# An antibody Fv against ribosomal protein L23a

The target is a eukaryotic 60S ribosomal protein L23a, identified by orthology to the human protein.

Target sequence: MMELMLDCIKVRTSVHFYRPKTLKLARNPRYPRKSVPKRDKLDAYAIVKHPLTTESAMKKIEDTNTLVFIVDVHANKPQIKSAVKKLYNIDVQKVNTLVTPHHNKKAYVRLAPDYDALDVANKIGII

Starting Fv, with heavy and light chains each numbered sequentially: VH: EVQLVESGGGLVQPKGSLKLSCAASGFDFSSNIFNWVRQAPGKGLEWVARIYVHKKSIVTYYADSVKDRFTISRDDSQSMLYLQMNNLKTEDTAMYYCVRVLNFYWGQGTSVTVSS VL: DIQMTQSPASLSASVGETVTITCRASGNIHRALAWFQQKQGKSPQLLVYNARVLADGVPSRFSGSGSGTQYSLKINSLQPEDFGSYYCQHGYSSSWTFGGGTKLEIK

This is the structural model for those sequences.
Amino acid sequence: MMELMLDCIKVRTSVHFYRPKTLKLARNPRYPRKSVPKRDKLDAYAIVKHPLTTESAMKKIEDTNTLVFIVDVHANKPQIKSAVKKLYNIDVQKVNTLVTPHHNKKAYVRLAPDYDALDVANKIGII
Amino acid sequence: EVQLVESGGGLVQPKGSLKLSCAASGFDFSSNIFNWVRQAPGKGLEWVARIYVHKKSIVTYYADSVKDRFTISRDDSQSMLYLQMNNLKTEDTAMYYCVRVLNFYWGQGTSVTVSS
Amino acid sequence: DIQMTQSPASLSASVGETVTITCRASGNIHRALAWFQQKQGKSPQLLVYNARVLADGVPSRFSGSGSGTQYSLKINSLQPEDFGSYYCQHGYSSSWTFGGGTKLEIK
């Protein structure tokens, strides 16, 4: 009760007027802001096309705990991370992507430290 | 040009021993994984053994049918893969292939016949 | 161990026909499947890896498909050089497992 009475007195202590906070109301739009439902996301098998089997890709397995995949060009990093996790039951630390001149996307999928990329590569049949 | 050339096959009696070799060229041998695969006459393909280096340690795997009788090994300085076969049996008669796992590159094979 | 069942064991077809060879795994191999062709007296050669990816230099009349436990190799418009033996292989574990093979013969 006494703390509420103290909040009733507002004194300006600065030269610049700062906009006071106002009541926040729930949005009640006059029409739906989405007229069409968003399409379902690409499934994991559509996102991850195949692993890359070049010598440089194989070196990344040992050097940086990283698997290289060819993925759908429209897939984003969160989609790729989720797809790899679902397909191979592994945790992904980081995904970097690169679009190639052949209209493919390379995904450099770095595994969490408790997963060994070489062991996973054995399981997926690229080594 | 990648090449894998097997040698050391021949005729051997049961319970005998034989050492197969695979000479590799045209690629970085030390960073690669190798298998031996065999094919009995008129039969299908059978995996035999695998070898690779991981974290500076040699890792090997064997098919149950050859475990404790066969030893896969490598000499990275000479780019050579080996298969030591001991206590041979007639069912070990086959064409033996050395295979580079990267891109599934097969040698031409060497023939082993185990017969009394 | 995940077993591979390849069918049919043999197949007769004419030049120009389309054929399909199938492999079934006893458990999920996550598209870790390859197809090999072996002509009489030769070593096997890679056709398809990761279930669906054509190896370099393989004609586009070959195609692989499948996921999980069921996989297929399709050969459109058979050519005389396509006759021989075909093997599926999985490398899902540290070991390789081959299917029993399919002998494709000219009718």
């Amino acid at each position: 009760m006494m703390e509420l009475m103290l909040d009733c007195i507002k004194v300006r202590t600065s030269v610049h007027f700062y906009r006071p906070k106002t009541l926040k109301l729930a949005r009640n739009p006059r029409y739906p802001r989405k007229s069409v439902p968003k399409r379902d996301k690409l499934d994991a098998y559509a996102i991850v096309k195949h692993p890359l089997t070049t010598e440089s890709a194989m070196k990344k397995i040992e050097d940086t705990n990283t698997l290289v995949f060819i993925v759908d060009v429209h897939a984003n990093k969160p989609q790729i991370k989720s797809a790899v996790k679902k397909l191979y039951n592994i945790d992904v630390q980081k995904v970097n992507t690169l679009v190639t001149p052949h209209h493919n996307k390379k995904a450099y999928v770095r595994l969490a430290p408790d997963y060994d990329a070489l062991d996973v590569a054995n399981k997926i049949g690229i080594i | 040009e990648v090449q894998l050339v097997e040698s050391g096959g021949g005729l051997v009696q049961p319970k005998g021993s034989l050492k197969l070799s695979c000479a590799a060229s045209g690629f970085d041998f030390s960073s690669n994984i190798f298998n031996w695969v065999r094919q009995a006459p008129g039969k299908g393909l059978e995996w035999v053994a695998r070898i690779y280096v991981h974290k500076k340690s040699i890792v090997t795997y064997y098919a149950d049918s050859v475990k404790d009788r066969f030893t896969i090994s490598r000499d990275d300085s000479q780019s050579m893969l080996y298969l030591q076969m001991n206590n041979l049996k007639t069912e070990d008669t086959a064409m033996y292939y050395c295979v580079r796992v990267l891109n599934f590159y097969w040698g031409q094979g060497t023939s082993v016949t185990v017969s009394s | 161990d995940i077993q591979m069942t390849q069918s049919p064991a043999s197949l007769s077809a004419s030049v120009g026909e389309t054929v399909t060879i199938t492999c079934r795994a006893s458990g999920n191999i996550h598209r870790a499947l390859a197809w090999f062709q072996q002509k009489q007296g030769k070593s096997p050669q890679l056709l398809v890896y990761n279930a669906r990816v054509l190896a370099d230099g393989v004609p586009s009349r070959f195609s692989g498909s499948g996921s999980g436990t069921q996989y297929s190799l399709k050969i459109n418009s058979l050519q005389p050089e396509d006759f021989g033996s075909y093997y599926c292989q999985h490398g899902y574990s540290s070991s390789w497992t081959f299917g029993g093979g399919t002998k494709l013969e000219i009718k």

Every structure and binding outcome here is a prediction, with no affinity measurement behind it.

## Around target Thr53 and Ile124

The first variant combines heavy p.Leu102Ile with light p.Ala32Trp and is predicted to be a far worse binder than the starting design. In that design, heavy Leu102 in CDR-H3 rests against target Thr53, Glu55 and Met58, and light Ala32 in CDR-L1 against target Ile124. The variant has no reliable pose. Tryptophan may overfill a space that suits alanine, though the altered branching at heavy 102 could also contribute. The starting design remains the current lead.

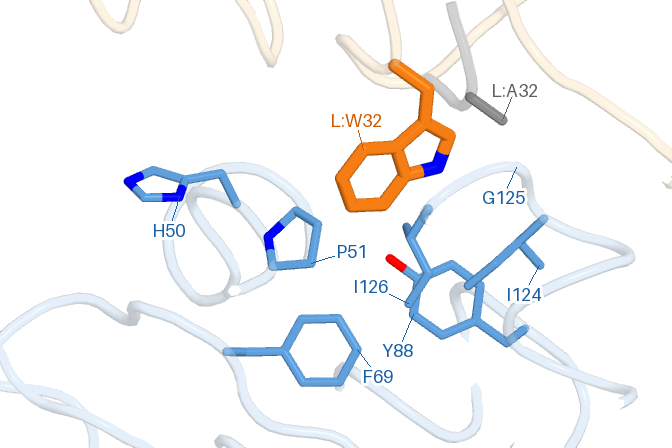
Light p.Ala32Trp near target Pro51, Tyr88 and Ile124, with the old side chain in gray, the new one in orange and target residues in blue. These views use one predicted model apiece and draw its polar contacts as dashes; a bond that most other predictions lack is treated as absent in the text.

The predicted verdict on light p.Ala32Ser with light p.Tyr49Arg is improved binding. Ser32 stays small and replaces packing on target Ile124 with a hydrogen bond to its backbone. In the framework, Tyr49 only grazes target His50, Pro51 and Thr53, whereas Arg49 hydrogen bonds to the Pro51 backbone and to Thr53, which it also packs against. Elsewhere, heavy Tyr52 gains packing on target Asn122, while heavy His54 and Lys55 lose their bonds to target Glu62. The new polar contacts plausibly outweigh those losses, and the pair carries forward as the current lead.

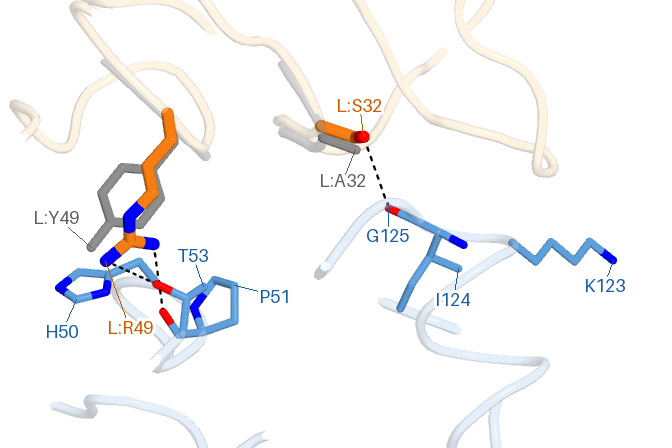
Light p.Tyr49Arg and p.Ala32Ser with target Pro51, Thr53 and Ile124.

The sequence containing heavy p.Leu102Lys, heavy p.Asn103Leu and light p.Asn50Tyr is expected to bind much more loosely than the current lead. In the lead, heavy Leu102 contacts target Thr53, Met58 and Ile127, heavy Asn103 hydrogen bonds to the backbone and side chain of Thr53, and light Asn50 lies against target Pro51. No dependable model of the variant complex emerges. A charge beside hydrophobic residues, the loss of a hydrogen-bonding amide or the extra bulk near Pro51 could each be responsible.

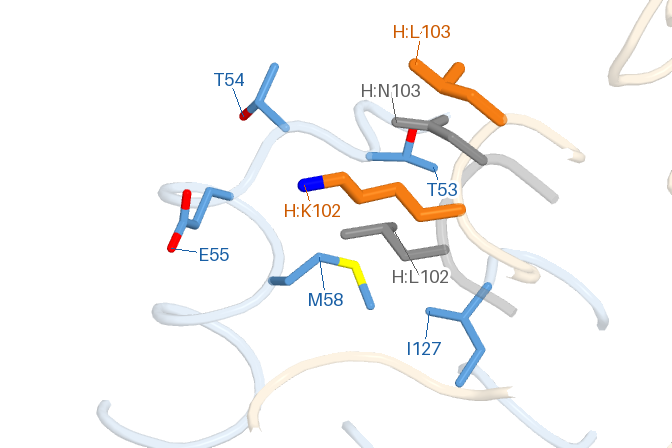
Heavy p.Leu102Lys and p.Asn103Leu beside target Thr53, Met58 and Ile127.

For binding to the target, heavy p.His54Arg with light p.Tyr92Arg is predicted to be very harmful. In the current lead, heavy His54 of CDR-H2 hydrogen bonds to target Asp116 and packs against it, Leu118 and Asp119. Light Tyr92 of CDR-L3 covers target Ile124. Arginine might seem a natural partner for the aspartates, but the variant's placement is uncertain and no salt bridge can be assigned. Trading the aromatic ring over Ile124 for a charged chain may be part of the cost.

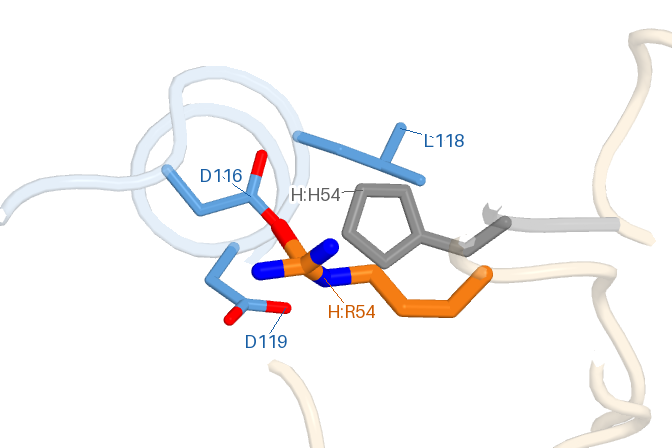
Heavy p.His54Arg near target Asp116, Leu118 and Asp119.

With heavy p.Asn103Val, light p.Ser32Gln and light p.Ser94Thr, the binder likely ranks far below the current lead in predicted binding. All three original residues make hydrogen bonds to the target: Asn103 to Thr53, Ser32 to the Ile124 backbone and Ser94 to Asn122. The variant yields no trustworthy pose. Valine cannot reproduce the amide's bonds, and glutamine, like tryptophan before it, may be too large for light 32, although neither explanation is tested alone.

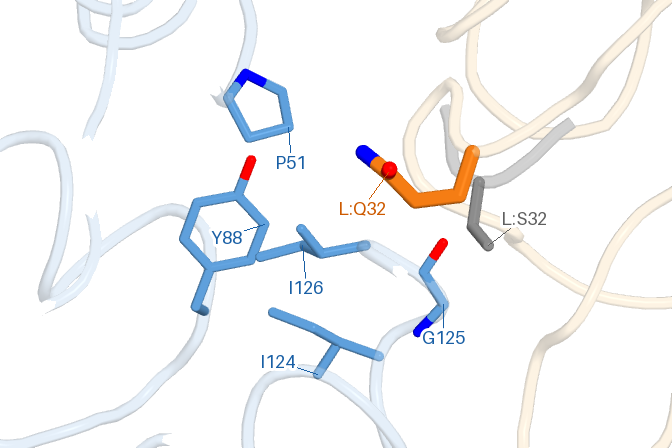
Light p.Ser32Gln among target Pro51, Tyr88, Ile124 and Gly125.

## The target helix from Leu118 to Ile124

With heavy p.Tyr52Lys, p.Val53Asn and p.Leu102His, the binder may well bind about as avidly as before, according to the prediction. The pose, however, is different. In the current lead, Tyr52 packs on target Leu118 and Asn122 and hydrogen bonds to Asp119 and Asn122, while heavy Val53 brushes Leu118. Neither Lys52 nor Asn53 keeps a stable contact, and His102 lies against target Lys123, away from the Met58 surface. This tie therefore says little about tolerance in the original pose, and the mutations are not kept.

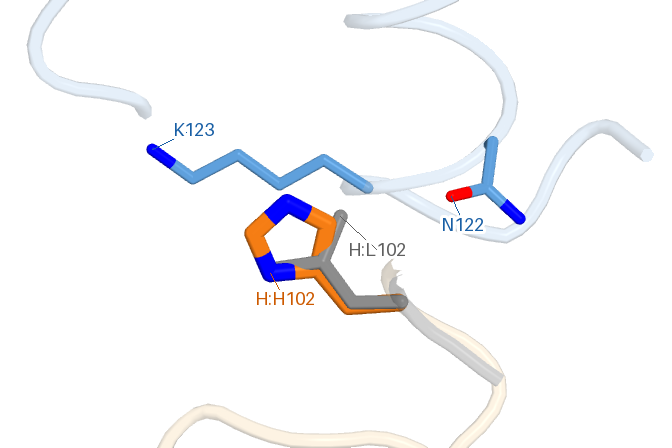
Heavy p.Leu102His near target Asn122 and Lys123, with the old binder superimposed on the new pose.

The light p.Tyr92Trp variant is predicted to be a worse binder than the current lead. Tyr92 packs against target Ile124, and the larger indole keeps that contact while reaching target Tyr88. The contacts do not explain the decline, which shows that touching more of the target need not improve a design. Tyrosine stays for now.

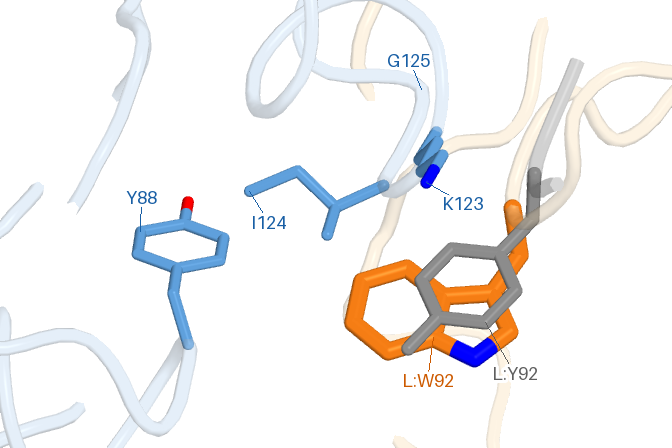
Light p.Tyr92Trp beside target Tyr88 and Ile124.

The computed verdict on heavy p.Phe27Arg, p.Tyr52Phe and p.Asn103Thr is greatly reduced binding. Phe27 in CDR-H1 makes only glancing contact with target Glu55, but the other two mutations alter established hydrogen bonds. Phe52 lacks the hydroxyl that tyrosine can offer target Asp119 and Asn122, and Thr103 may be too short to engage target Thr53 as asparagine does. With no credible pose for the variant, these remain inferences, and the current lead stands.

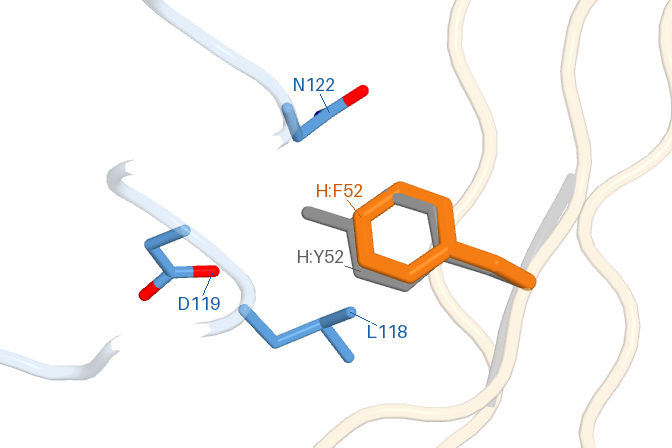
Heavy p.Tyr52Phe near target Leu118, Asp119 and Asn122, with the variant superimposed on the earlier design's pose.

The sequence containing heavy p.Arg50Lys, light p.Arg31Gln and light p.Ser93Ile is modelled as binding far more loosely. In the current lead, heavy Arg50 hydrogen bonds to target Asn122, light Arg31 lies along target Tyr45, and light Ser93 forms a backbone-to-backbone hydrogen bond with target Lys123. The variant cannot be placed with confidence. A backbone bond needs no particular side chain, but a bulky, branched isoleucine could hinder the close approach it requires. The other mutations may share the blame.

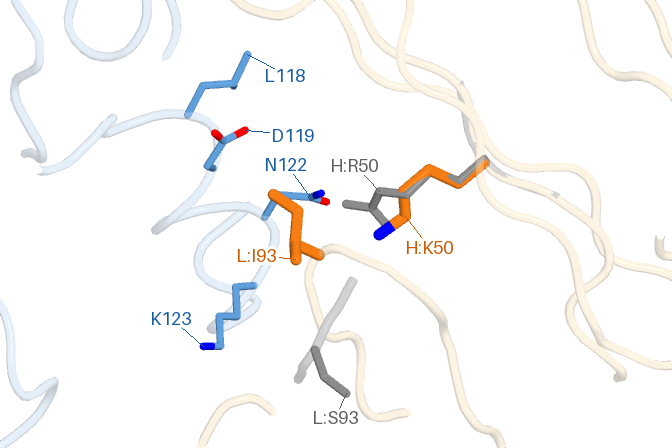
Light p.Ser93Ile and heavy p.Arg50Lys near target Asn122 and Lys123, with the variant overlaid on the earlier design's pose.

For binding, the combination of heavy p.Tyr52Asp, heavy p.Val53His and light p.Val53Ile is predicted to be severely harmful. Heavy Val53 sits at the edge of target Leu118 in the current lead, and light Val53 in CDR-L2 rests on target His50. The variant's pose is unresolved. One plausible cause is Asp52, which removes the ring covering Leu118 and would bring a negative charge toward target Asp119. None of the three is retained.

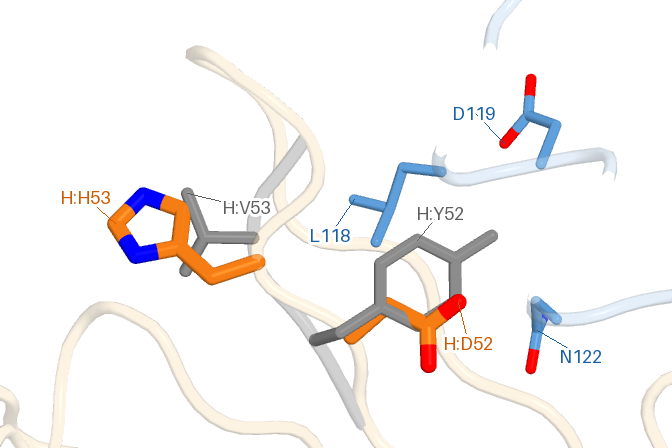
Heavy p.Tyr52Asp and p.Val53His beside target Leu118, Asp119 and Asn122, with the variant overlaid on the earlier design's pose.

## The Met58 surface and the light-chain edge

With heavy p.His54Thr, heavy p.Leu102Phe and light p.Tyr92Trp, the binder likely ranks above the current lead in predicted binding. Leu102 touches target Thr53, Met58 and Ile127. Phe102 keeps Thr53 and Met58 and extends to Ile61, Leu118, Ala121 and Ile126, a hydrophobic surface well suited to an aromatic ring. Thr54 retains only packing on target Asp116, without histidine's hydrogen bond, and light Trp92 again spans target Tyr88 and Ile124.

The surrounding contacts shift too. Heavy Ile33 moves its packing from target Ile127 to Leu118, and heavy Ser31 meets target Glu62, which also has the like charge of heavy Asp28 nearby. Light His30 and Ser32 lose their bonds to the backbones of target Leu87 and Ile124, respectively. Since Trp92 alone is unfavorable, the gain probably depends on the heavy mutations, with Phe102 the most plausible contributor, though it is not isolated. All three enter the current lead.

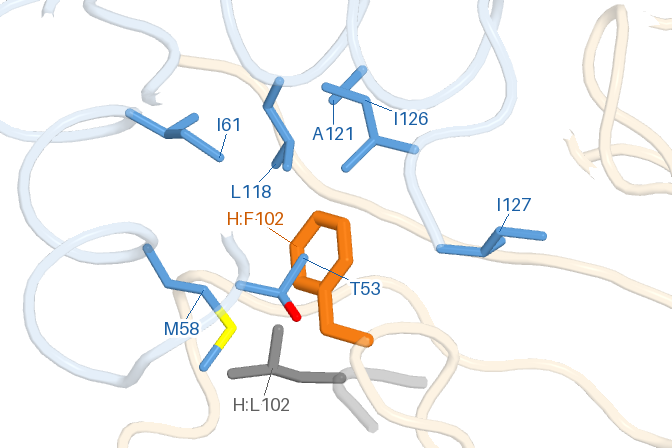
Heavy p.Leu102Phe among target Met58, Ile61, Leu118, Ala121 and Ile126.

With light p.Asn50Ser, the binder may well bind more avidly in the model. Asn50 in CDR-L2 packs against target His50 and Pro51, whereas Ser50 hydrogen bonds to the backbone of Ile127, the target's last residue. This lone mutation accounts for the gain, perhaps because a short hydroxyl side chain fits more comfortably beside the chain end. It joins the current lead.

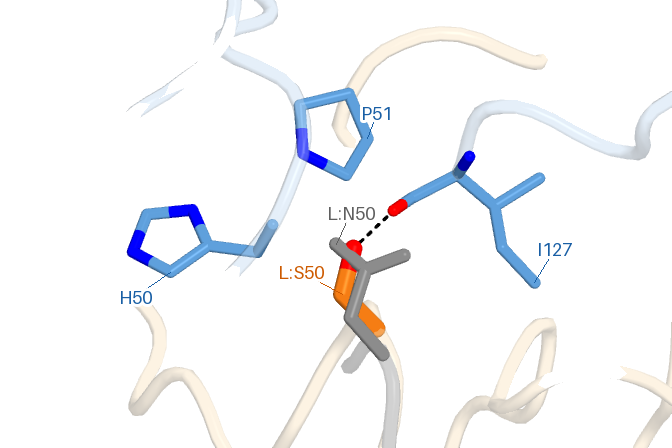
Light p.Asn50Ser with target His50, Pro51 and Ile127.

The variant with light p.Arg31Lys, p.Gln89Met and p.Ser94Asn is predicted to be about as good a binder as the current lead. Arg31 packs on target Tyr45 and hydrogen bonds to its backbone, but Lys31 only skims it. Met89 gains a faint contact with target Ile127 where Gln89 has no persistent one, and Asn94 preserves serine's hydrogen bond to target Asn122. Light Trp92 loses its packing on target Tyr88. These changes may be minor or may offset one another, and they are not carried forward.

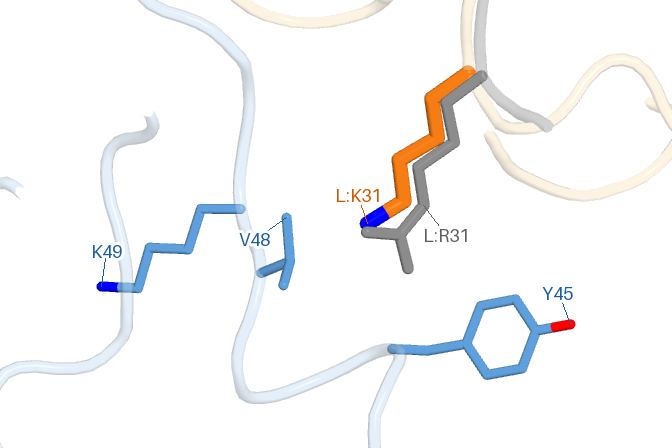
Light p.Arg31Lys near target Tyr45, Val48 and Lys49.

## Target Asn122 and the C-terminal loop

The predicted verdict on heavy p.His52 substitution, p.Tyr52His, is greatly reduced binding. In the current lead, Tyr52 packs on target Leu118, Asp119 and Asn122 and hydrogen bonds to the latter two. With histidine there is no convincing pose. Its ring is also aromatic and polar, but is probably too short to provide both the packing and the bonds. This fits the poor results of variants containing Phe52 or Asp52, while the Lys52 variant holds level only in another pose. Tyrosine is kept.

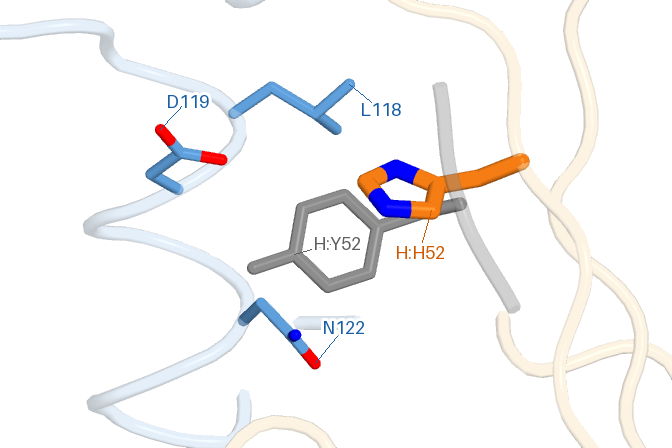
Heavy p.Tyr52His beside target Leu118, Asp119 and Asn122.

The sequence containing heavy p.Arg50Ser, heavy p.Phe104Gly and light p.Gly91Ser is expected to bind more tightly than the current lead. Heavy Ser50 gives up arginine's hydrogen bond to target Asn122, and heavy Gly104 hardly reaches target Ile127, against which phenylalanine packs. Light Gly91 only brushes target Asn122, Gly125 and Ile127, whereas Ser91 packs on Gly125 and hydrogen bonds to its backbone. Light Ser50 loses its bond to Ile127. The new Gly125 contact may help, and removing two large side chains may let the target's tail settle, but the contributions cannot be separated. All three mutations are kept.

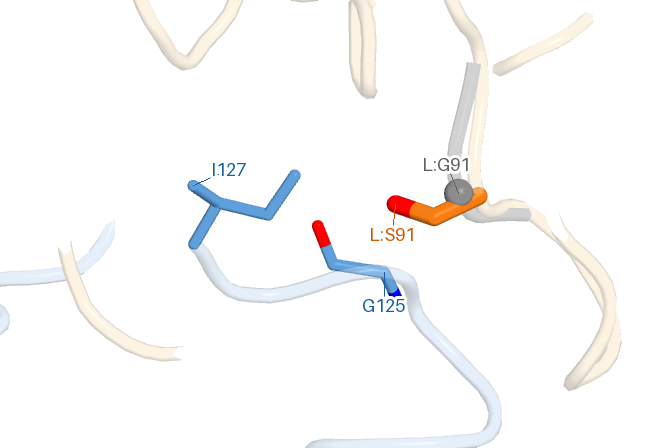
Light p.Gly91Ser with target Gly125 and Ile127.

## What the target wants from a binder

This last variant is the best overall, with a confidently modelled interface and far better predicted binding than the start. It carries heavy p.Arg50Ser, p.His54Thr, p.Leu102Phe and p.Phe104Gly, together with light p.Ala32Ser, p.Tyr49Arg, p.Asn50Ser, p.Gly91Ser and p.Tyr92Trp.

Final Fv: VH: EVQLVESGGGLVQPKGSLKLSCAASGFDFSSNIFNWVRQAPGKGLEWVASIYVTKKSIVTYYADSVKDRFTISRDDSQSMLYLQMNNLKTEDTAMYYCVRVFNGYWGQGTSVTVSS VL: DIQMTQSPASLSASVGETVTITCRASGNIHRSLAWFQQKQGKSPQLLVRSARVLADGVPSRFSGSGSGTQYSLKINSLQPEDFGSYYCQHSWSSSWTFGGGTKLEIK

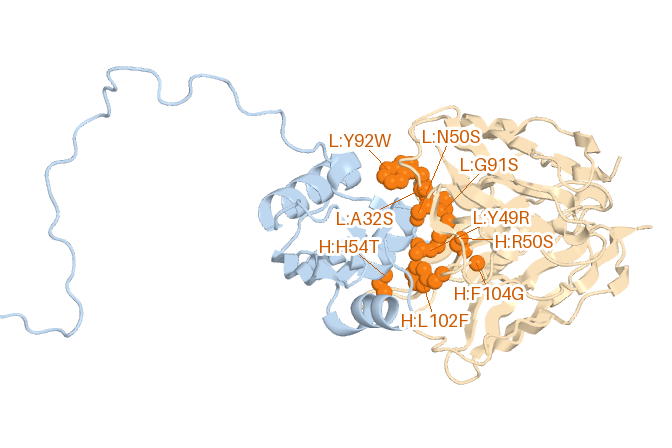
The final complex, with the target in pale blue, the binder in pale orange and side chains that differ from the start as orange spheres.

On the heavy chain, the predictions favor phenylalanine at 102 against target Met58, Ile61, Leu118, Ala121 and Ile126, and tyrosine at 52 to cover Leu118 and hydrogen bond to Asp119. Beside them, heavy Asn103 supplies an amide for target Thr53, heavy Arg100 a salt bridge to Glu55, and heavy Ile33 packing on Leu118 and Asn122.

On the light chain, they favor hydrogen bonds to exposed target backbone: Arg49 to Pro51 and Ile127, Arg31 to Tyr45 and Val48, Ser91 to Gly125, and the main chain of Ser93 to Lys123. Serine or asparagine at light 94 can serve target Asn122. Light Trp96 covers target Ile127 and light Trp92 spans Tyr88 and Ile124, although Trp92 appears in an improved design only alongside other mutations. Serine is favored at light 50.

The clearest change to avoid is replacing heavy Tyr52. With less certainty, because the mutations come in groups, the predictions also disfavor bulk at light 32 or 93, charge at heavy 102 or light 92, and loss of the amide at heavy 103.